# Nanobody mutations against a gammaproteobacterial alpha/beta hydrolase

The target is an alpha/beta superfamily hydrolase from Gammaproteobacteria.

Target sequence: MTTTVCFAHGKESGPWGRKISALADVARQRGLAVMSPDYRFTMDPDERVAHLLGQHLPPGDNLILVGSSMGGYVSAVASGTLRPRGLFLLAPAVDIPGYPGDTTPRAGLTEVVHGWHDTIIPPETVVGWAQRHTVRLHLVDSEHTLTDHIEWLCRAFDAFLTETGAGKA

Starting nanobody, numbered sequentially along the chain: QVQLQESGGGLVQAGGSLRLSCAASGTSLSTYLNGWYRQAPGKERELVAGISKDDNVIYADSVKSRFTISRDNAKNTVYLQMNSLKPEDTAVYYCAAFRAGRGVEFYWGQGTQVTVSS

Predicted structure:
């Protein structure tokens, strides 16, 4: 059964921005299926969780969730239900006001990338979250979008996919 | 005990129209993301139309401009108006109500058959 990588974009972005498109290419090069639902019809993060859960997705052993910012929150909360093989989070909106859902990651492997200079989601908040859940965290010299690190993100994501056993490099 | 009951399906000629209804009991639909999904034989279930709690809508590309989702909160009912029907619209149509927050809730109806003949 083919593993699917499902992307969740951020609050102000769309399903196929630069970052998601680059990561989708990494997944496609491994023969993985890719989807990126359009969440732009709502700015309510919990309604975005509901939208993800309404998608037709493969069983958790064949599912990898990738979420950015608000999409990181959405993917983390949804992991409680979907139990994905992998959860890859970019600047996730975890442990901040206005995001009341349970972000406990329930995945085979969870990895987070965050910027030291992120002024939207403070790095200390994500450090605390990652420590509490004992997940892998990369802090890089970047800001909230991480767009000055896209090549590095692609390499990190490729390594992550190897660790989950998804597709061939 | 949230229950969703679809009605309004049936057999219709291509070019015709149908209106599906989804009546809810056990909760108020006004706080949910409501949607219509369909599953054709041999295919995966797909989103047809969704309506947010703030009445923003989303449509599958294949039904855009032909289908309209709406909600009547006073009747606790979600509708799908289907115009200019095509044989490829033939499917079982499901009503859904989803909500997240403190917990995750998702409810599905039992489905109603829509068959579009040439």
């Amino acid at each position: 059964m083919t593993t699917t990588v499902c992307f969740a974009h951020g609050k102000e972005s769309g399903p196929w921005g630069r970052k998601i498109s680059a990561l989708a290419d990494v997944a496609r090069q491994r023969g993985l299926a890719v989807m990126s639902p359009d969440y732009r019809f709502t700015m309510d993060p919990d309604e975005r969780v509901a939208h993800l859960l309404g998608q037709h997705l493969p069983p958790g052993d064949n599912l990898i969730l990738v979420g950015s910012s608000m999409g990181g929150y959405v993917s983390a909360v949804a992991s409680g239900t979907l139990r994905p093989r992998g959860l890859f989070l970019l600047a996730p909106a975890v442990d901040i006001p206005g995001y009341p859902g349970d972000t406990t990651p329930r995945a085979g492997l969870t990895e987070v990338v965050h910027g030291w200079h992120d002024t939207i989601i403070p790095p200390e908040t994500v450090v605390g979250w990652a420590q509490r859940h004992t997940v892998r965290l990369h802090l890089v010299d970047s800001e909230h979008t991480l767009t000055d690190h896209i090549e590095w993100l692609c390499r990190a994501f490729d390594a992550f996919l190897t660790e989950t056993g998804a597709g061939k490099a | 005990q949230v229950q969703l009951q679809e009605s309004g399906g049936g057999l219709v000629q291509a070019g015709g129209s149908l209106r599906l209804s989804c009546a809810a009991s056990g909760t108020s639909l006004s706080t949910y993301l409501n949607g219509w999904y369909r599953q054709a034989p041999g295919k995966e279930r797909e989103l047809v139309a969704g309506i947010s709690k703030d009445d923003n809508v989303i449509y599958a590309d294949s039904v855009k401009s032909r289908f309209t989702i709406s909600r009547d909160n006073a009747k606790n009912t979600v509708y799908l108006q289907m115009n200019s029907l095509k044989p490829e619209d033939t499917a079982v149509y499901y009503c859904a109500a989803f909500r997240a927050g403190r917990g995750v809730e998702f409810y599905w109806g039992q489905g109603t058959q829509v068959t579009v003949s040439s």

All structures and binding changes described here are computational predictions, and none has been observed experimentally.

## The CDR loops around target Phe41 to His51

The first variant puts arginine in place of Lys53 in the binder's CDR2 and is predicted to impair binding. The lysine forms salt bridges with target Asp44 and Glu47, and it also rests against Glu47 and makes a backbone hydrogen bond to it. Arginine keeps all of this, and binder Asn56 even gains packing against target Phe41, so the contacts do not explain the loss. Lys53 stays.

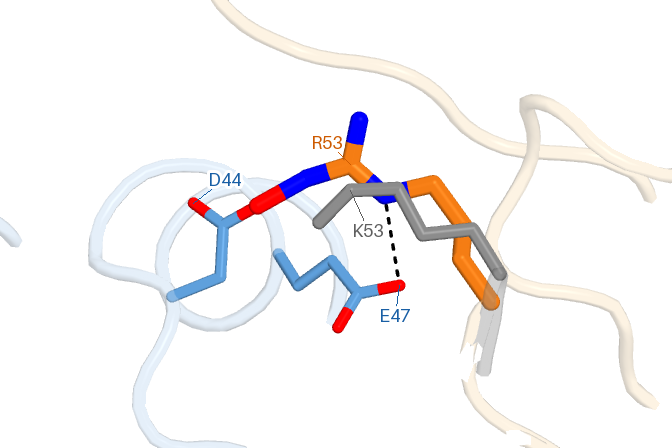
Arginine in place of Lys53 beside target Asp44 and Glu47, with the old side chain in gray, the new one in orange and target residues in blue. Throughout, dashed lines are the polar contacts of just the one model drawn; the text goes by what most predictions agree on, which may be fewer bonds.

With histidine in place of Leu33 in CDR1 and asparagine in place of Ala100 in CDR3, predicted affinity falls sharply. In the starting design, Leu33 lies against target Phe41, Ala50 and His51, while Ala100 meets target Asp46 and Val49. The variant cannot be placed reliably on the target. Both mutations bring polar groups into nonpolar contacts, and either could be responsible.

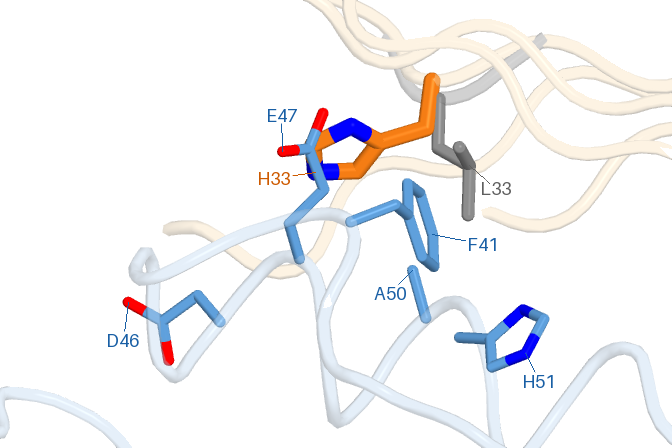
Histidine in place of Leu33, overlaid on the earlier design's pose, near target Phe41, Asp46, Glu47, Ala50 and His51.

Asparagine in place of both Lys53 and Gly101 of the binder is expected to hurt badly. No dependable binding geometry emerges. Losing the positive charge next to target Asp44 and Glu47 is a plausible cause. However, the CDR3 glycine, which only grazes Asp46 and Gly101 of the target, may matter for the shape of its loop.

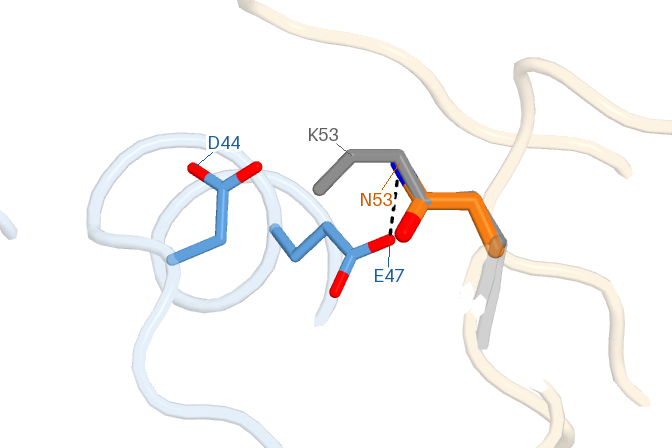
Asparagine in place of Lys53, with target Asp44 and Glu47.

Arginine in place of the binder's Leu33, with no other mutation, is predicted to impair binding severely. The model no longer settles on a bound arrangement. A long, charged side chain probably fits poorly where leucine lies against target Phe41, Ala50 and His51, even with the acidic Glu47 nearby. The starting nanobody remains the best design so far.

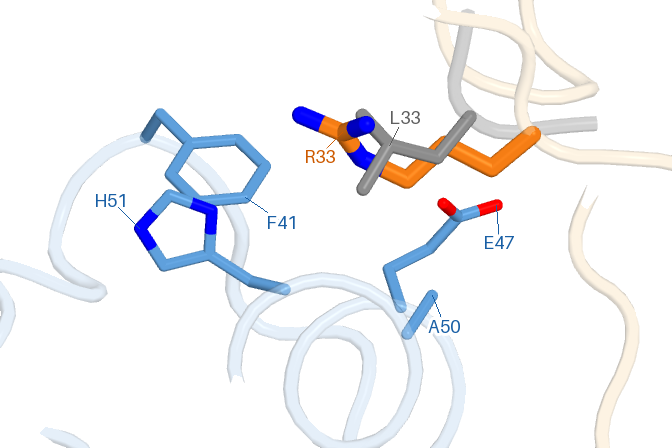
Arginine in place of Leu33, with target Phe41, Glu47, Ala50 and His51.

## CDR3 near target Leu53 and Asp46

Glutamine in place of Phe106 in CDR3 is predicted to improve binding. The phenylalanine has no consistent contact with the target, whereas the glutamine brushes target Leu53 and Thr81. An amide may suit this edge of the interface better than an aromatic ring with no partner on the target, though such light contact is only a partial explanation. Gln106 is carried forward.

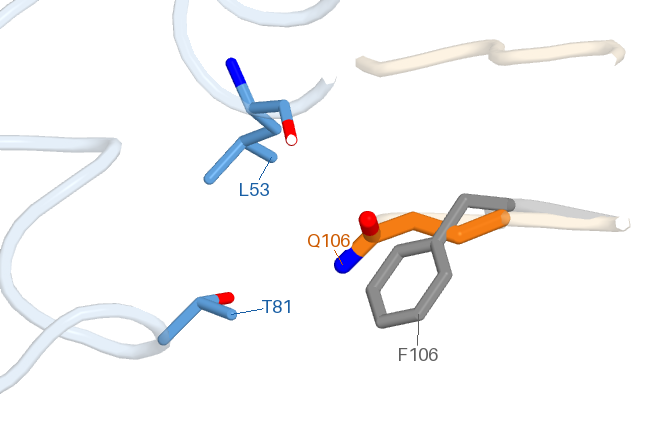
Glutamine in place of Phe106, with target Leu53 and Thr81.

The next variant has leucine in place of binder Gly101 and phenylalanine in place of Gln106, and its predicted affinity falls far below that of the best design so far. The leucine only skims target Asp46 and loses the glycine's faint contacts with target Gly101 and Asp102. Binder Ala100 stops packing against Asp46, and position 106 again loses touch with the target. Undoing the previous gain presumably accounts for some of the drop, and the leucine may also disturb the loop.

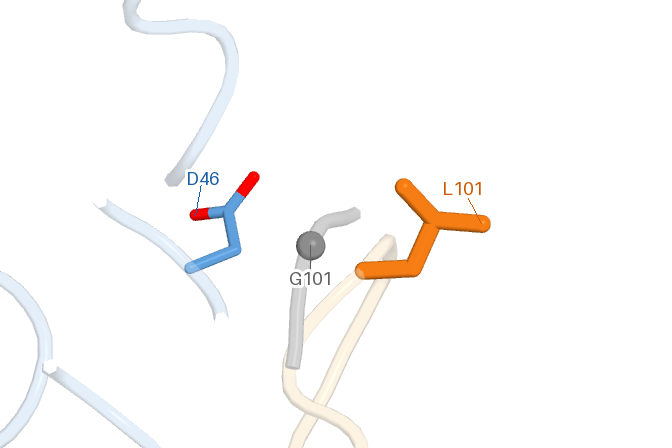
Leucine in place of binder Gly101, with target Asp46.

## CDR2 and CDR1 at target Phe41

Lysine in place of Ser52 together with leucine in place of Asn56, both in CDR2, is expected to hurt greatly. Ser52 sits against target Phe41, and Asn56 hydrogen-bonds to that residue's backbone. The variant yields no trustworthy complex to compare. Lysine may be too large for the serine's space, and a leucine side chain cannot form hydrogen bonds, but their effects are not separated here.

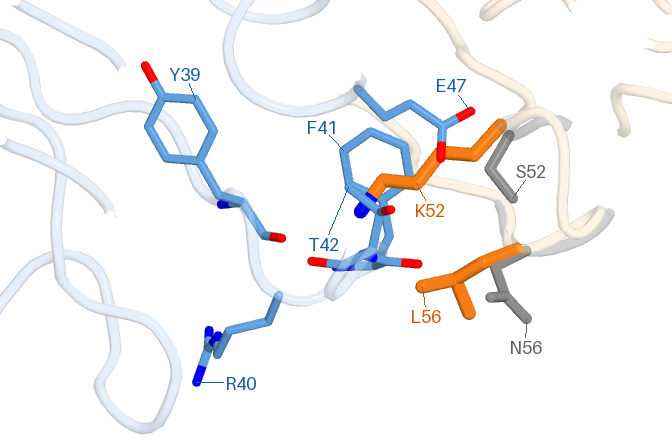
Lysine in place of Ser52 and leucine in place of Asn56, overlaid on the earlier design's pose, near target Tyr39, Arg40, Phe41, Thr42 and Glu47.

Asparagine in place of binder Leu33 makes predicted affinity fall steeply. The nanobody's position on the target becomes uncertain. Asparagine is close to leucine in size and branching but is polar, which suggests that the patch around target Phe41 and Ala50 needs a hydrophobic partner as well as a suitable shape.

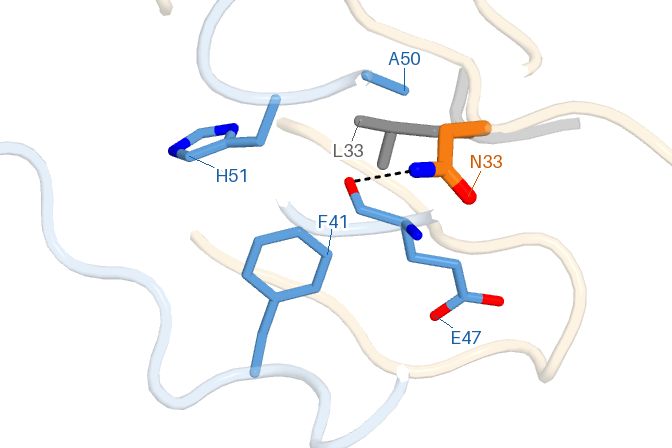
Asparagine in place of Leu33, with target Phe41, Glu47, Ala50 and His51.

## CDR3 near target Pro100 and Leu53

In CDR3, lysine in place of Arg102 combined with threonine in place of Gly103 is expected to help. Neither original residue touches the target consistently. Afterwards the lysine just reaches target Pro100, and the threonine still has no lasting contact, so the contacts explain little. Replacing a glycine might steady the loop, but neither mutation can be credited alone. Both join Gln106 in the best design so far.

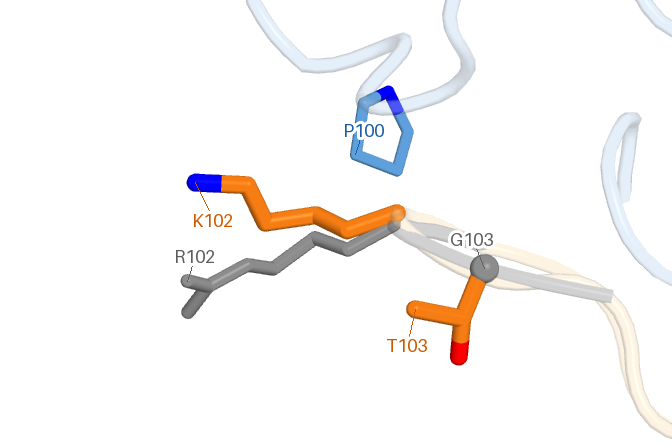
Lysine in place of Arg102 and threonine in place of Gly103, with target Pro100.

With isoleucine in place of the binder's Val104, predicted affinity rises. Both side chains pack against target Leu53, but binder Gln106 now also forms a hydrogen bond to the backbone of that leucine. Isoleucine keeps valine's branching and adds a carbon, which may fill the contact better and settle CDR3 against the target helix. Ile104 is kept.

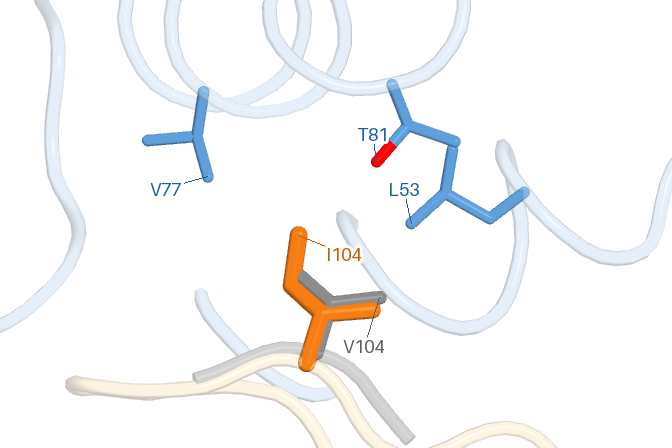
Isoleucine in place of Val104, with target Leu53, Val77 and Thr81.

## The Phe41 loop and the adjoining target helix

Phenylalanine in place of Leu33 in CDR1 is predicted to impair binding heavily. In the best design so far, the leucine contacts target Phe41, Glu47, Ala50 and His51. The phenylalanine retains only Phe41, and the hydrogen bond from binder Gln106 to target Leu53 disappears. Hydrophobicity alone seems insufficient, perhaps because the rigid ring holds the binder away from the helix.

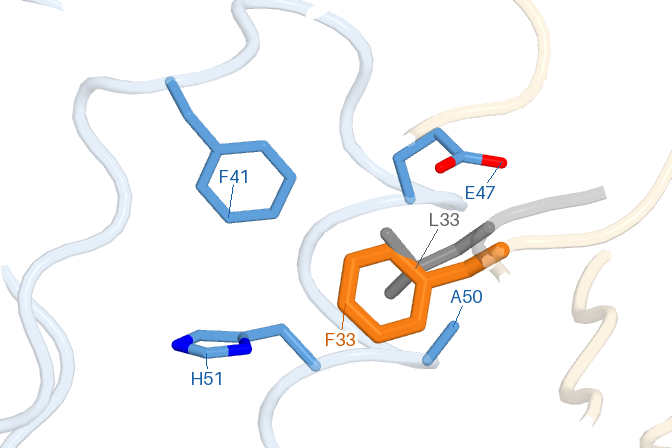
Phenylalanine in place of Leu33, with target Phe41, Glu47, Ala50 and His51.

Arginine in place of Ser52 in CDR2 brings a large fall in predicted affinity. The serine fits against target Phe41, but with arginine the model finds no convincing way to dock the nanobody. This agrees with the earlier variant that carried lysine here, and suggests that the position has little room for a long, positively charged side chain.

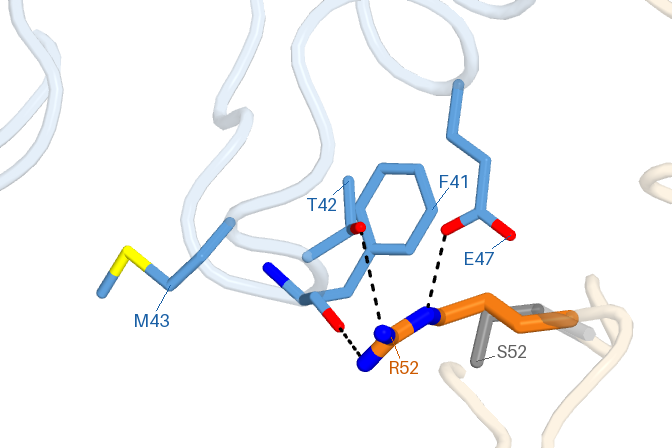
Arginine in place of Ser52, with target Phe41, Thr42, Met43 and Glu47.

Glycine in place of Asn56 and methionine in place of Ile58, also in CDR2, leave predicted affinity about the same. The glycine gives up the asparagine's hydrogen bond and most of its contact with target Phe41. The methionine keeps the isoleucine's contact with Phe41 and trades target Asp38 for His51, while binder Tyr37 gains a hydrogen bond to the backbone of target Gly54. These gains and losses may cancel, and neither mutation is adopted.

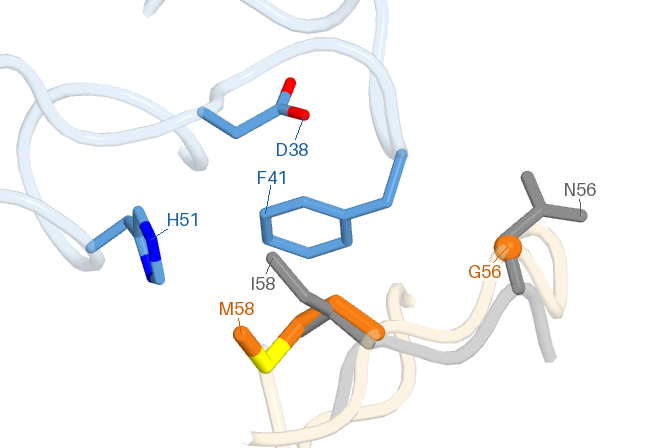
Methionine in place of Ile58 and glycine in place of Asn56, with target Asp38, Phe41 and His51.

A variant with arginine in place of Tyr32 in CDR1 and lysine in place of Arg99 in CDR3 is expected to make little difference. Before and after, position 32 has only a glancing contact with target Glu47, as does position 99 with target Ala50. The new arginine forms no salt bridge with the glutamate. Both positions appear peripheral, and the original residues stay.

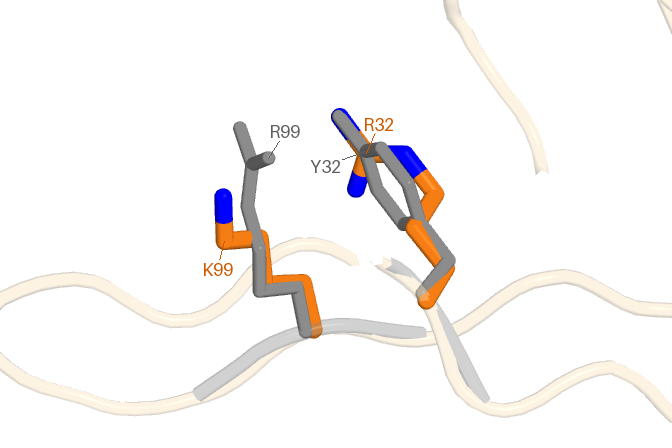
Arginine in place of Tyr32 and lysine in place of Arg99 on the binder.

Putting lysine in place of Leu33 and asparagine in place of Ile104 in the binder is predicted to impair binding greatly. The resulting complex is too uncertain for its contacts to be read. Both mutations replace hydrophobic side chains, one against target Phe41 and the helix, the other against target Leu53. Earlier results at position 33 suggest that the lysine could be enough, so the asparagine's effect remains unknown.

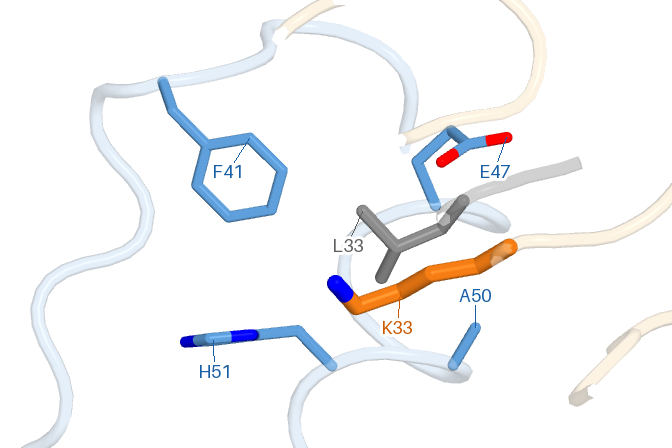
Lysine in place of Leu33, with target Phe41, Glu47, Ala50 and His51.

With phenylalanine in place of binder Tyr32, predicted affinity is essentially unchanged. Either ring merely grazes target Glu47, so the tyrosine's hydroxyl seems to add little. The hydrogen bond between binder Gln106 and target Leu53 is lost without an evident cost, which cautions against blaming large drops on that bond alone. Tyr32 is retained.

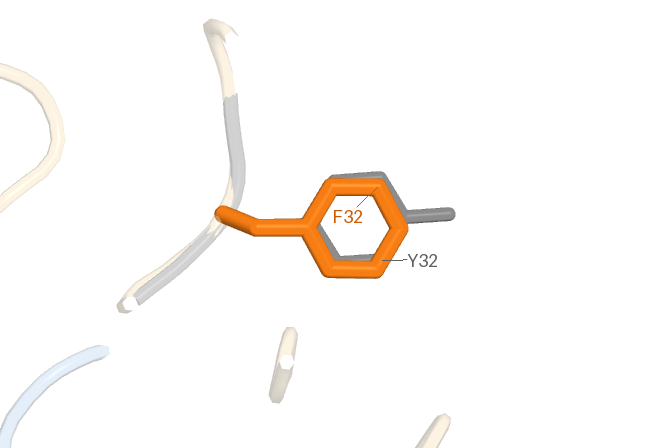
Phenylalanine in place of Tyr32 on the binder.

Histidine in place of binder Leu33, this time alone, is expected to hurt severely. The histidine still lies against target Phe41, Glu47 and Ala50, and it adds a hydrogen bond to Glu47. It loses target His51, however, and binder Gln106 loses its bond to target Leu53. The new hydrogen bond apparently cannot make up for placing a flat, polar ring in a site that suits leucine.

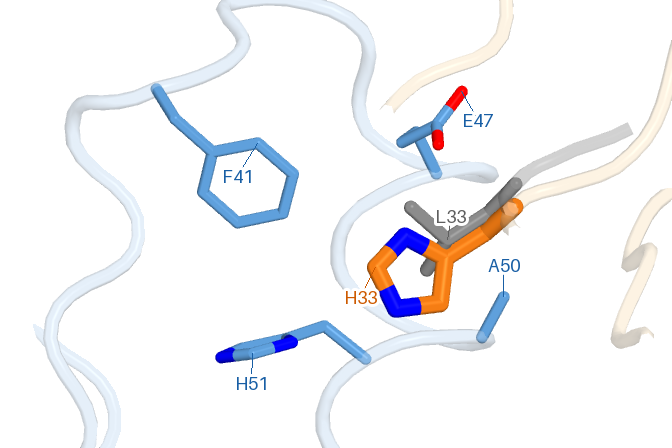
Histidine in place of Leu33, with target Phe41, Glu47, Ala50 and His51.

When the binder has methionine in place of Leu33 and valine in place of Gln106, predicted affinity falls. Methionine preserves the leucine's contacts with target Phe41, Glu47, Ala50 and His51. Valine loses the hydrogen bond to target Leu53 and makes no stable contact of its own. The drop is milder than in the other variants at position 33, possibly because methionine is flexible and nonpolar, but it cannot be assigned to either mutation. Neither is kept.

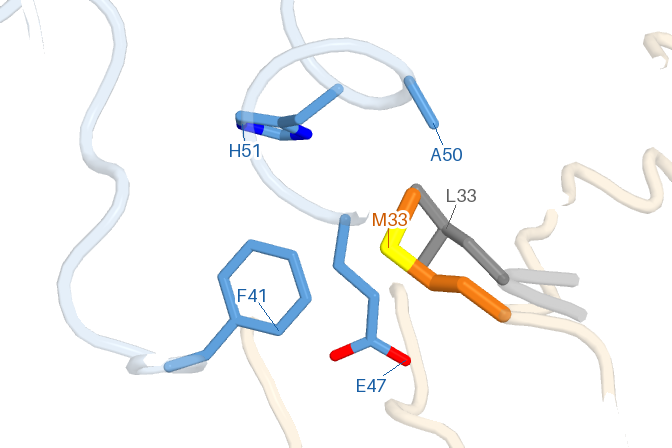
Methionine in place of Leu33, with target Phe41, Glu47, Ala50 and His51.

## The whole interface

The best design overall has lysine in place of Arg102, threonine in place of Gly103, isoleucine in place of Val104 and glutamine in place of Phe106, all in CDR3. Its predicted binding is far better than the starting nanobody's, and its interface is modelled with confidence.

Final sequence: QVQLQESGGGLVQAGGSLRLSCAASGTSLSTYLNGWYRQAPGKERELVAGISKDDNVIYADSVKSRFTISRDNAKNTVYLQMNSLKPEDTAVYYCAAFRAGKTIEQYWGQGTQVTVSS

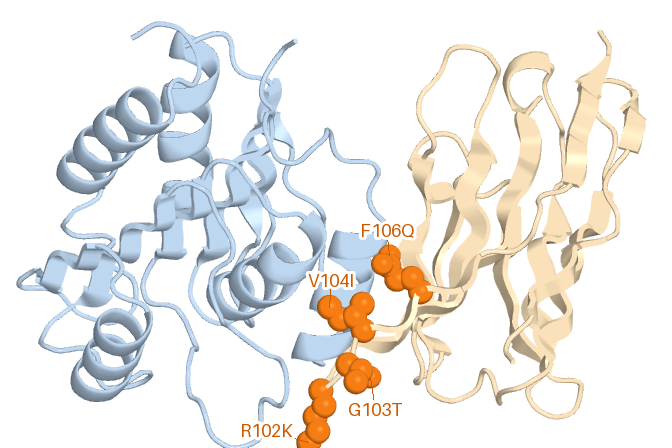
The final complex, with the target in pale blue, the binder in pale orange and the side chains that differ from the start as orange spheres.

The predictions favor a binder that closely covers target Phe41 and the helix from Asp46 to Gly54. Binder position 33 spans both and does best with leucine, a medium-sized aliphatic side chain. In CDR2, the small Ser52 surrounds Phe41 together with Asn56 and Ile58, although the latter pair tolerates a joint change to glycine and methionine. At binder position 53, lysine is favored over arginine, and in the final design it forms a salt bridge with target Asp44 and a backbone hydrogen bond to Glu47.

Along the helix, binder Ala100 meets target Asp46 and Val49, and binder Phe98 covers target Gly54. Just beyond, framework Glu44 rests against target His56. None of these binder residues is tested alone. At target Leu53, the predictions favor a hydrophobic isoleucine at binder position 104 and a polar glutamine at 106 that can reach the backbone. Lys102 and Thr103 are favored as a pair, despite having little direct contact.

The clearest things to avoid, by these predictions, are charged, polar or aromatic side chains at binder position 33 and long basic ones at position 52. Removing the charge at 53, or replacing Ala100 or Gly101, also looks risky, though that evidence comes only from combined mutations.